# Editing a nanobody against a bacterial DUF6036 protein

Our target was a bacterial DUF6036 domain-containing protein: MLTVEKIKELFEALNEKLKLRGDIGEIGIIGGAVMCLVYQSRKATRDVNAIFKPTHVIRQCAAELAASYHLPTDWLNDAAKGYLQNTFKRQDVMNLSHLRIWAPEAEYMLAMKCLSARWDTHDREDVIFLIQFLKIDSAERVFKLIESYYPKKQIPPKTQFFIEEVFDPKEKKP

Our starting binder was this nanobody: DVQLQASGGGSVQAGGSLRLSCVASQNIDSFDLLGWYRQVPGSQRERVALILSNVVMIAGSVEGRFTISRDNAKNSIYLQMNNLKPEDSAVYYCRAKLFGSYWGQGTQVTVSS

Co-folded model of the target and the binder:
């Protein structure tokens, strides 16, 4: 598990590798690392899922860090980049001399989490956190937000029922 | 089929405390939702406190005064109510959800000024 402190240390080390090469890098973090670094709603995550440029250079530097820090080779990966199919607003996370780290704003994070194929306990907890952080007051506003980013995807019924329970549902009376 | 038995209601002066209990007929470890709701006659039932996927949510009107908890060993859900106000007077219902939703029979809370 990667703590917030370890992730920041790894980004500092990655910045130094880029500096020695004379390269400038950009990393857009997504997934659990955003919840750790931006919202501090989680203390650790398994990996850093991201999009990054230049792809080849960042992969090489990440592989070298995996070896020296005894990390899995996929500690930094772009496995979920296919979910980034829409325009969204960005926010700065870290601005280092040769490395810029950004994340999507909370609205996009919420939409992406709601459509997670895994839909595990962490995804459900993150969805509740983001709804509260954004002060969204109805399930309909969450559904409209998801539709605005992913107009061609259907929200699974289990996800719809869960989102409705986050708000004051009108379920079974005595 | 899950049965929920609510208890702990009663009459109390404003500023007082009560603890509601709800005992389930089976283990509550894997329930997606455990919660407390209240209803005043003529009004819609309102949510008071909820544990949803291990996340606690408390209604704004009782935040800082009410606490929801669970004891899986006793198959029990609790609502600790402190600094009670006359507007907290209602029938309180516990709820548990796995696939279907199950409700307790209710327990009356009456807060006098």
């Amino acid at each position: 598990m990667l703590t917030v402190e370890k992730i920041k240390e790894l980004f500092e080390a990655l910045n130094e590798k880029l500096k020695l090469r004379g390269d400038i890098g950009e990393i857009g973090i997504i997934g659990g690392a955003v919840m750790c670094l931006v919202y501090q709603s989680r203390k650790a995550t398994r990996d850093v899922n991201a999009i990054f440029k230049p792809t080849h250079v960042i992969r090489q530097c990440a592989a070298e860090l995996a070896a020296s820090y005894h990390l899995p080779t996929d500690w930094l990966n772009d496995a979920a980049k296919g979910y980034l199919q829409n325009t969204f607003k960005r926010q700065d996370v870290m601005n280092l001399s040769h490395l810029r780290i950004w994340a999507p704003e909370a609205e996009y994070m919420l939409a992406m989490k709601c459509l997670s194929a895994r839909w595990d306990t962490h995804d459900r907890e993150d969805v509740i956190f983001l709804i509260q952080f954004l002060k969204i007051d109805s399930a309909e506003r969450v559904f409209k937000l998801i539709e605005s980013y992913y107009p061609k995807k259907q929200i699974p019924p289990k996800t719809q029922f869960f989102i409705e329970e986050v708000f004051d549902p009108k379920e079974k009376k005595p | 089929d899950v049965q929920l038995q609510a208890s702990g209601g009663g009459s109390v002066q404003a500023g007082g405390s009560l603890r509601l209990s709800c005992v389930a007929s089976q283990n509550i470890d894997s329930f997606d939702l455990l919660g407390w709701y209240r209803q005043v006659p003529g009004s819609q039932r309102e949510r008071v406190a909820l544990i949803l996927s291990n996340v606690v949510m408390i209604a704004g009107s009782v935040e800082g005064r009410f606490t929801i908890s669970r004891d899986n060993a006793k198959n029990s859900i609790y609502l600790q109510m402190n600094n009670l106000k006359p507007e907290d007077s209602a029938v309180y219902y516990c709820r548990a959800k796995l696939f279907g939703s199950y409700w307790g029979q209710g327990t009356q809370v009456t807060v006098s000024s």

The site lay mainly on two helical stretches of the target, one bearing R124, E125 and I128, the other K158, F161, F162, E165 and V166. Picture hydrophobic side chains interspersed with charges of both signs. Numbering runs sequentially along each chain, and every residue I name above 113 is the target's, while the rest are the binder's.

All structures and outcomes here were predicted by a model, and none was tested experimentally. A script chose the edits, and each mutant was built from and compared with the best design so far, which I'll call the template.

## 1. L50→N + S53→I

In CDR2, L50 grazed the target's E165, and S53 hydrogen-bonded to R124. Following L50→N + S53→I, predicted binding was reduced, and the template stayed. The mutant had no reliable pose. Isoleucine lacks serine's hydroxyl and branches close to the backbone, which may have mattered, but either edit could have been responsible.

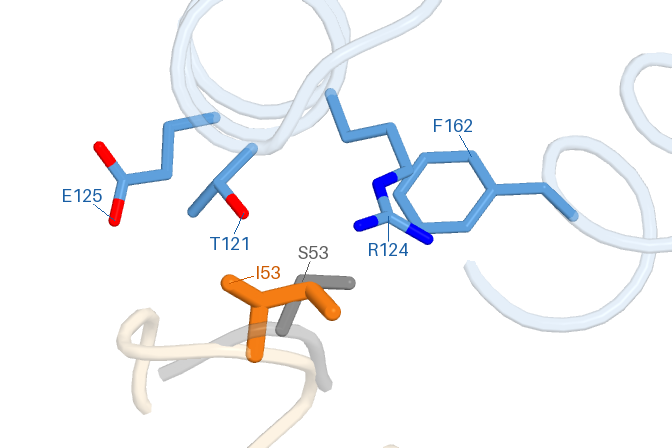
S53→I near target T121, R124, E125 and F162, with the old side chain gray, the new one orange and target residues blue. Each close-up shows one of several predicted models, with close polar atoms joined by dashes; only those that persist from model to model count as bonds in the text.

## 2. L33→A + M57→L

L33 in CDR1 rested against E165, and M57 in CDR2 against V166. One would expect the L33→A + M57→L mutant to bind more tightly than the template, which it replaced. A33 made no lasting contact, while L57 brushed I128 and V166. These lighter contacts didn't explain the gain, though removing a greasy group from beside a carboxylate may have helped.

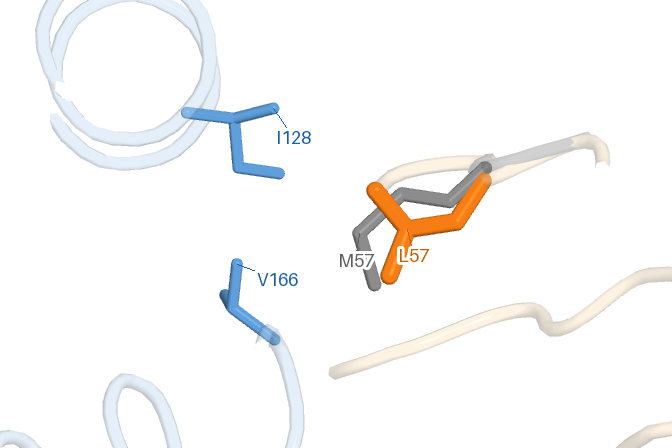
M57→L near target I128 and V166, with the old binder laid onto the new pose.

## 3. L52→F + L57→F

L52 in CDR2 nestled against F162, E165 and V166, while L57 skimmed I128 and V166. Per the model, L52→F + L57→F probably impaired recognition severely, so neither edit was kept. No dependable pose emerged. Both positions stayed hydrophobic, so I suspect the rigid rings were too bulky.

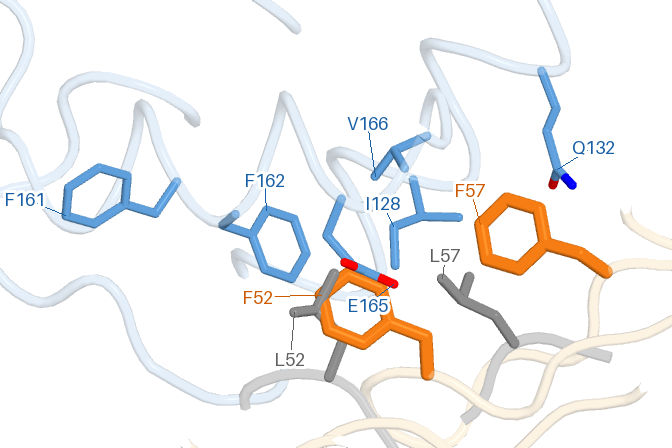
L52→F + L57→F near target I128, F161, F162, E165 and V166.

## 4. N54→R + L57→V

N54 in CDR2 lightly touched T121 and R124, as L57 did I128 and V166. Mutant N54→R + L57→V behaved as a badly compromised binder in the prediction and was dropped. It couldn't be placed with confidence. Arginine may have repelled R124, and valine may have fallen short of the hydrophobic patch.

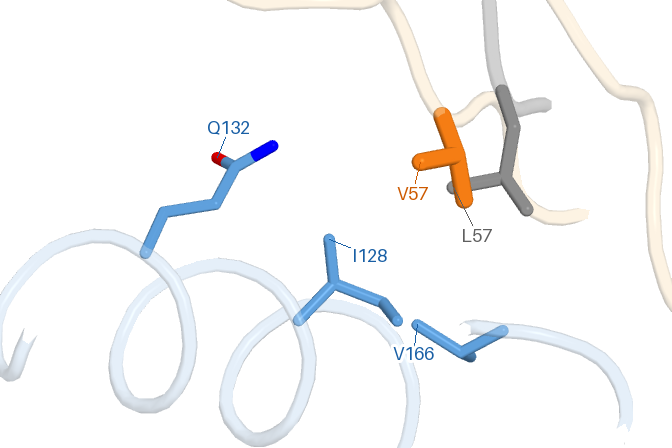
L57→V near target I128, Q132 and V166.

## 5. N54→F + K97→S

N54 still grazed T121 and R124, and K97 in CDR3 just reached E165. The N54→F + K97→S change seemed to hurt modelled binding greatly, and the template stood. Without a trustworthy pose, we can only guess that the ring crowded the site, or that losing a positive charge near E165 was costly.

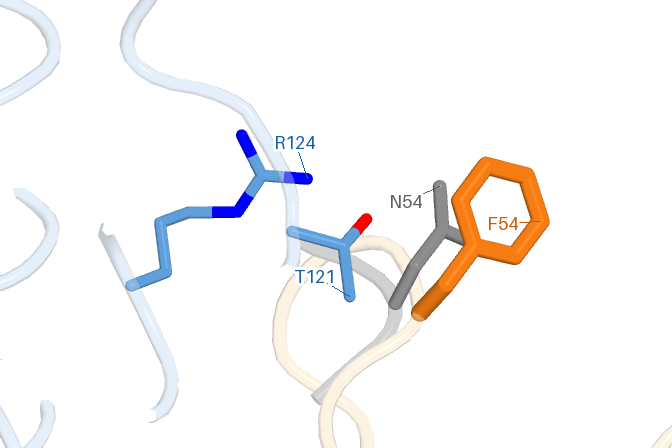
N54→F near target T121 and R124, with the mutant laid onto the template's pose.

## 6. V55→L + R95→F

V55 in CDR2 sat against R124, E125 and I128, and R95 in CDR3 formed a salt bridge with E165. The predicted effect of V55→L + R95→F on binding was strongly negative, so the pair was discarded. The pose was uncertain. Phenylalanine cannot form that bridge, a plausible cause, although the larger leucine may also have fitted poorly.

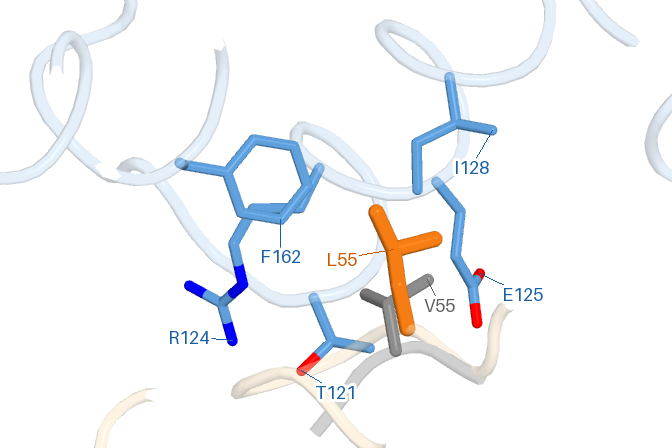
V55→L near target R124, E125 and I128, with the mutant laid onto the template's pose.

## 7. D32→T + L50→F

D32 in CDR1 had no consistent partner, and L50 lay at the edge of E165. Following D32→T + L50→F, computed binding was reduced, leaving the template in place. There was no reliable pose to interpret. Both polar and aromatic replacements for L50 had now accompanied losses, but neither was tested alone.

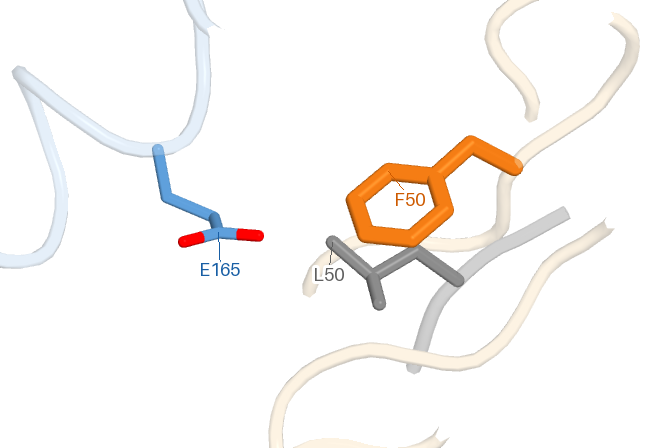
L50→F near target E165.

## 8. V55→P + R95→K

Recall that V55 leaned on R124, E125 and I128, while R95 paired with E165. One would expect the V55→P + R95→K mutant to bind far more weakly than the template, and it was set aside. The model found no convincing placement. Lysine kept the charge but perhaps lacked arginine's reach, or proline may have distorted CDR2.

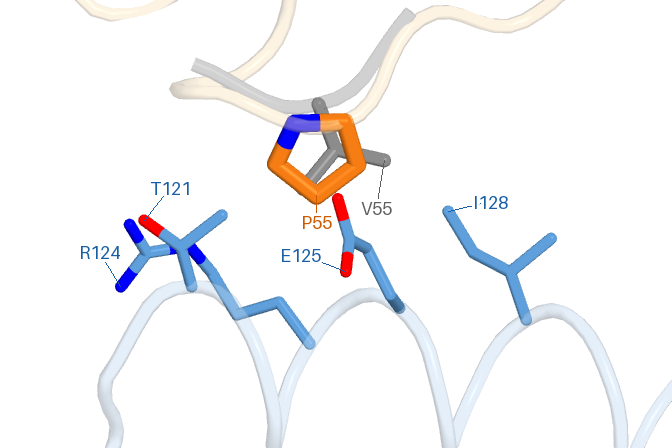
V55→P near target T121, R124, E125 and I128, with the mutant laid onto the template's pose.

## 9. N54→G + S101→E

N54 brushed T121 and R124, while S101 in CDR3 had no stable contact. Per the model, N54→G + S101→E probably enhanced recognition, and both edits entered the template. G54 grazed only T121, and E101 sat near the like-charged D168, hardly an obvious benefit. Perhaps glycine let CDR2 turn more comfortably, which would fit the losses with bulky residues there.

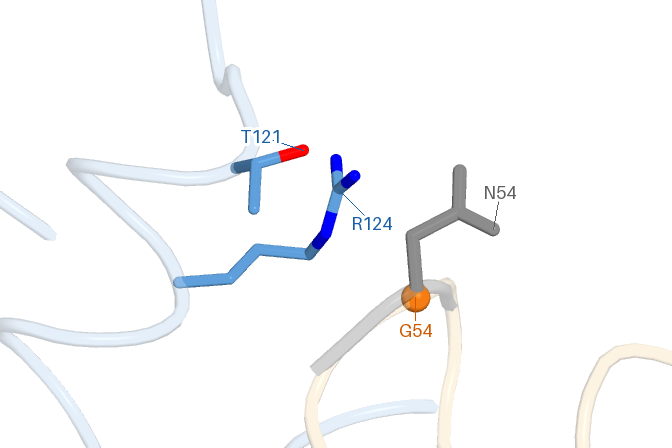
N54→G near target T121 and R124.

## 10. V56→P + I58→Y

Neither V56 nor I58, both in CDR2, touched the target consistently. Mutant V56→P + I58→Y behaved as a compromised binder in the model and wasn't kept. The new residues made no lasting contacts either, but neighbouring V55 lost its packing against R124. That suggested an indirect effect, possibly proline reshaping the loop.

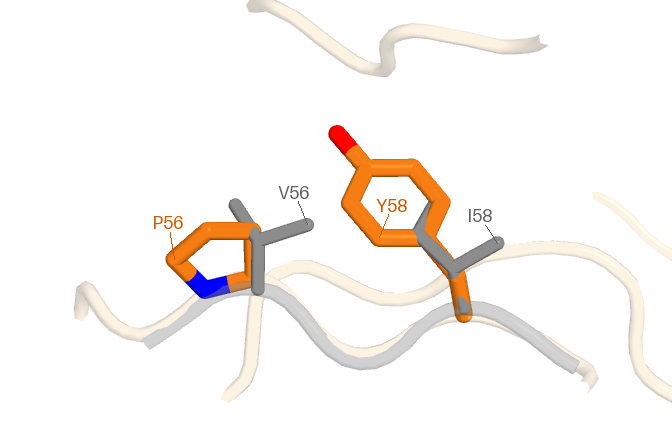
V56→P + I58→Y, with no target residue close enough to draw.

## 11. D32→W + V55→L

In this template D32 lay against F161, and V55 against R124, E125 and I128. The D32→W + V55→L change seemed to hurt predicted binding badly, so the template held. No credible pose resulted. Leucine at 55 had now featured in two large losses, hinting at a snug space, though tryptophan's bulk could also have contributed.

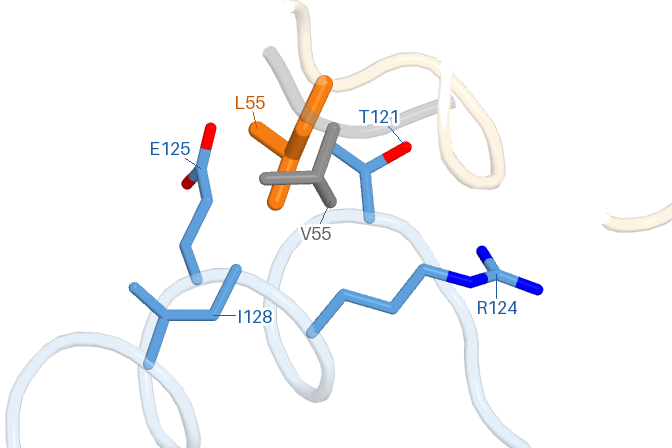
V55→L near target T121, R124, E125 and I128.

## 12. S53→M + I58→Y

S53 touched R124 and F162 and made a backbone hydrogen bond to R124, while I58 had no regular partner. The computed effect of S53→M + I58→Y on binding was positive, and this became the template.

M53 preserved those contacts and also reached K158, whereas Y58 remained unengaged. Elsewhere, D32 gained a salt bridge with K158, L52 traded V166 for F161, and K97 lost a bridge to E165. Flexible methionine plausibly suited the ring of F162 and the long stems of R124 and K158, although it wasn't tested alone.

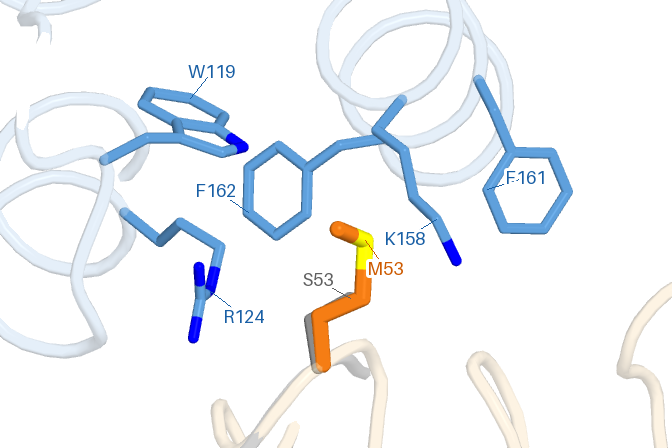
S53→M near target W119, R124, K158, F161 and F162.

## 13. D32→I + A33→H

D32 now paired with K158, and both it and A33 rested on F161. Following D32→I + A33→H, predicted binding was sharply reduced, and the edits were dropped. The pose was unreliable. Isoleucine could not keep the salt bridge, but other uncharged residues might manage without it, and histidine may have crowded F161.

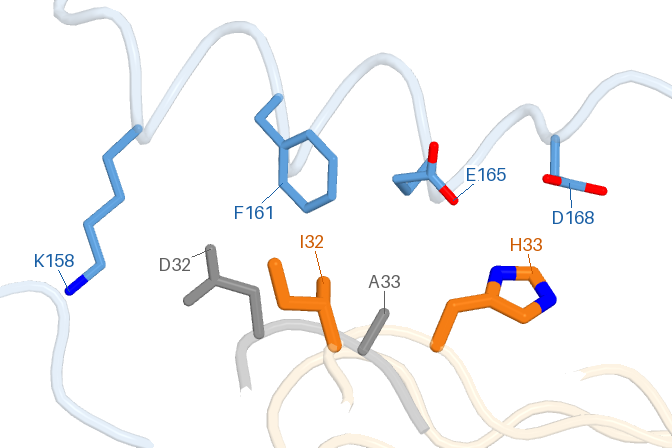
D32→I + A33→H near target K158, F161, E165 and D168.

## 14. L57→E + K97→R

L57 skimmed I128 and V166, and K97 lay along F161. One would expect the L57→E + K97→R mutant to bind much more weakly than the template, which was retained. No placement was convincing. A carboxylate beside two hydrophobic residues seemed the likelier problem, though I can't clear the arginine.

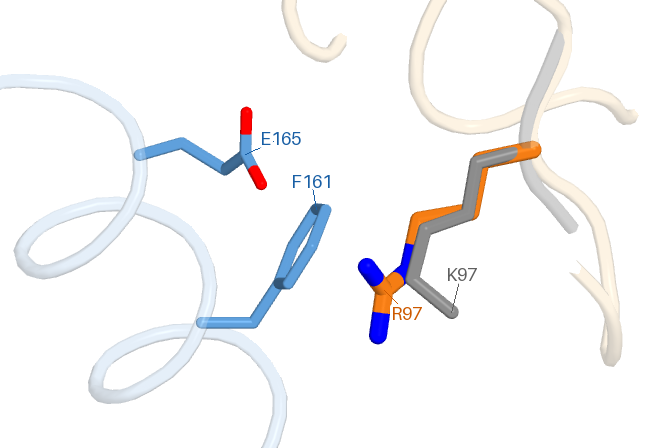
K97→R near target F161 and E165, with the mutant laid onto the template's pose.

## 15. D32→P + L98→S

D32 still bridged to K158 and touched F161, while L98 in CDR3 had no persistent contact. Per the model, D32→P + L98→S probably enhanced recognition, and both edits were carried forward.

P32 sat against F161, which S98 also grazed. L52 regained V166, and K97 packed against E165 and recovered its salt bridge, while M53 lost K158. Proline's ring may have suited the aromatic surface, and the restored contacts apparently outweighed those given up at K158.

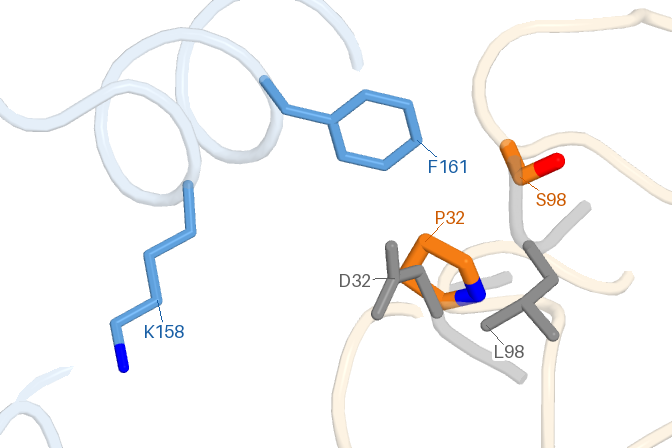
D32→P + L98→S near target K158 and F161.

## 16. P32→L + E101→Q

P32 rested on F161, and E101 had no steady partner. Mutant P32→L + E101→Q behaved in the model as a binder roughly equivalent to the template, which stayed. L32 kept the F161 contact, Q101 brushed E171, the binder's Y37 hydrogen-bonded to D168, and M53 regained K158. Position 32 seemingly accepted another nonpolar residue, and the extra contacts brought no clear benefit.

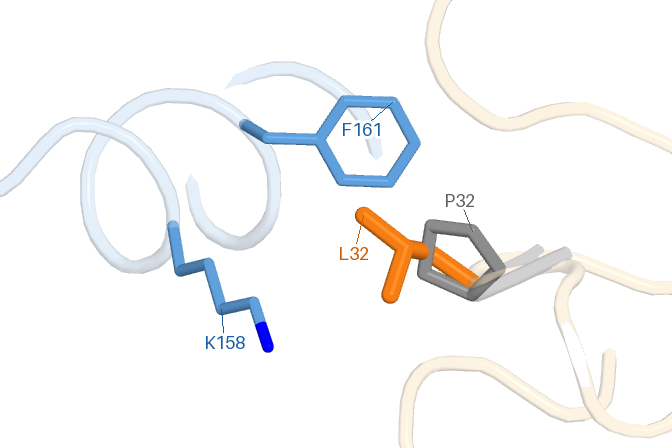
P32→L near target K158 and F161.

## 17. P32→D + M53→D

P32 touched F161, while M53 lay against R124 and F162, with its backbone hydrogen bond to R124. The predicted effect of P32→D + M53→D on binding was strongly negative, and the template remained.

Those contacts survived, and D53 even formed salt bridges with R124 and K158. However, packing was lost between L52 and F161, V55 and R124, and K97 and E165. Since earlier templates carried D32, I suspect D53: stripping water from a charge beside F162 may have cost more than the bridges returned.

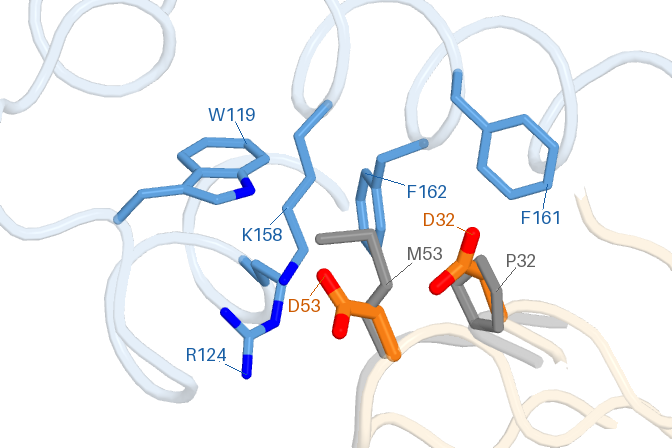
P32→D + M53→D near target W119, R124, K158, F161 and F162.

## The resulting design and what the target wants

The best design overall was mutant 15: DVQLQASGGGSVQAGGSLRLSCVASQNIDSFPALGWYRQVPGSQRERVALILMGVVLYAGSVEGRFTISRDNAKNSIYLQMNNLKPEDSAVYYCRAKSFGEYWGQGTQVTVSS

It carried D32→P + L33→A + S53→M + N54→G + M57→L + I58→Y + L98→S + S101→E. It was predicted to bind far better than the starting nanobody, with moderate confidence in its interface.

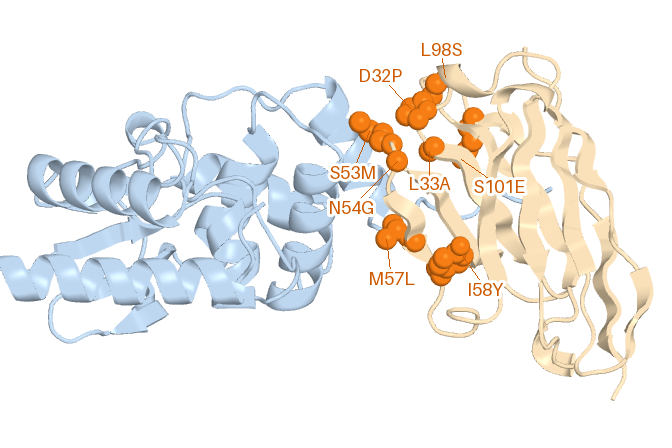
The final complex, with the target pale blue, the binder pale orange and side chains that differ from the start as orange spheres.

So what should you take away? Edits always came in pairs, so each preference is an inference. The predictions favored a hydrophobic CDR2, with L52 against F161, F162 and V166, flexible M53 against R124 and F162, and V55 and L57 against I128, alongside glycine at 54. In CDR1, they favored proline or leucine at 32 and a small alanine at 33, facing F161. They also favored keeping R95 and K97 paired with E165, while framework R47, never edited, hydrogen-bonded to the backbone of E165 and V166.

They argued against aromatic rings at 52 and 57, extra bulk at 33, 54 or 55, proline at 55 or 56, and acids at 53 or 57, even where a new salt bridge was on offer.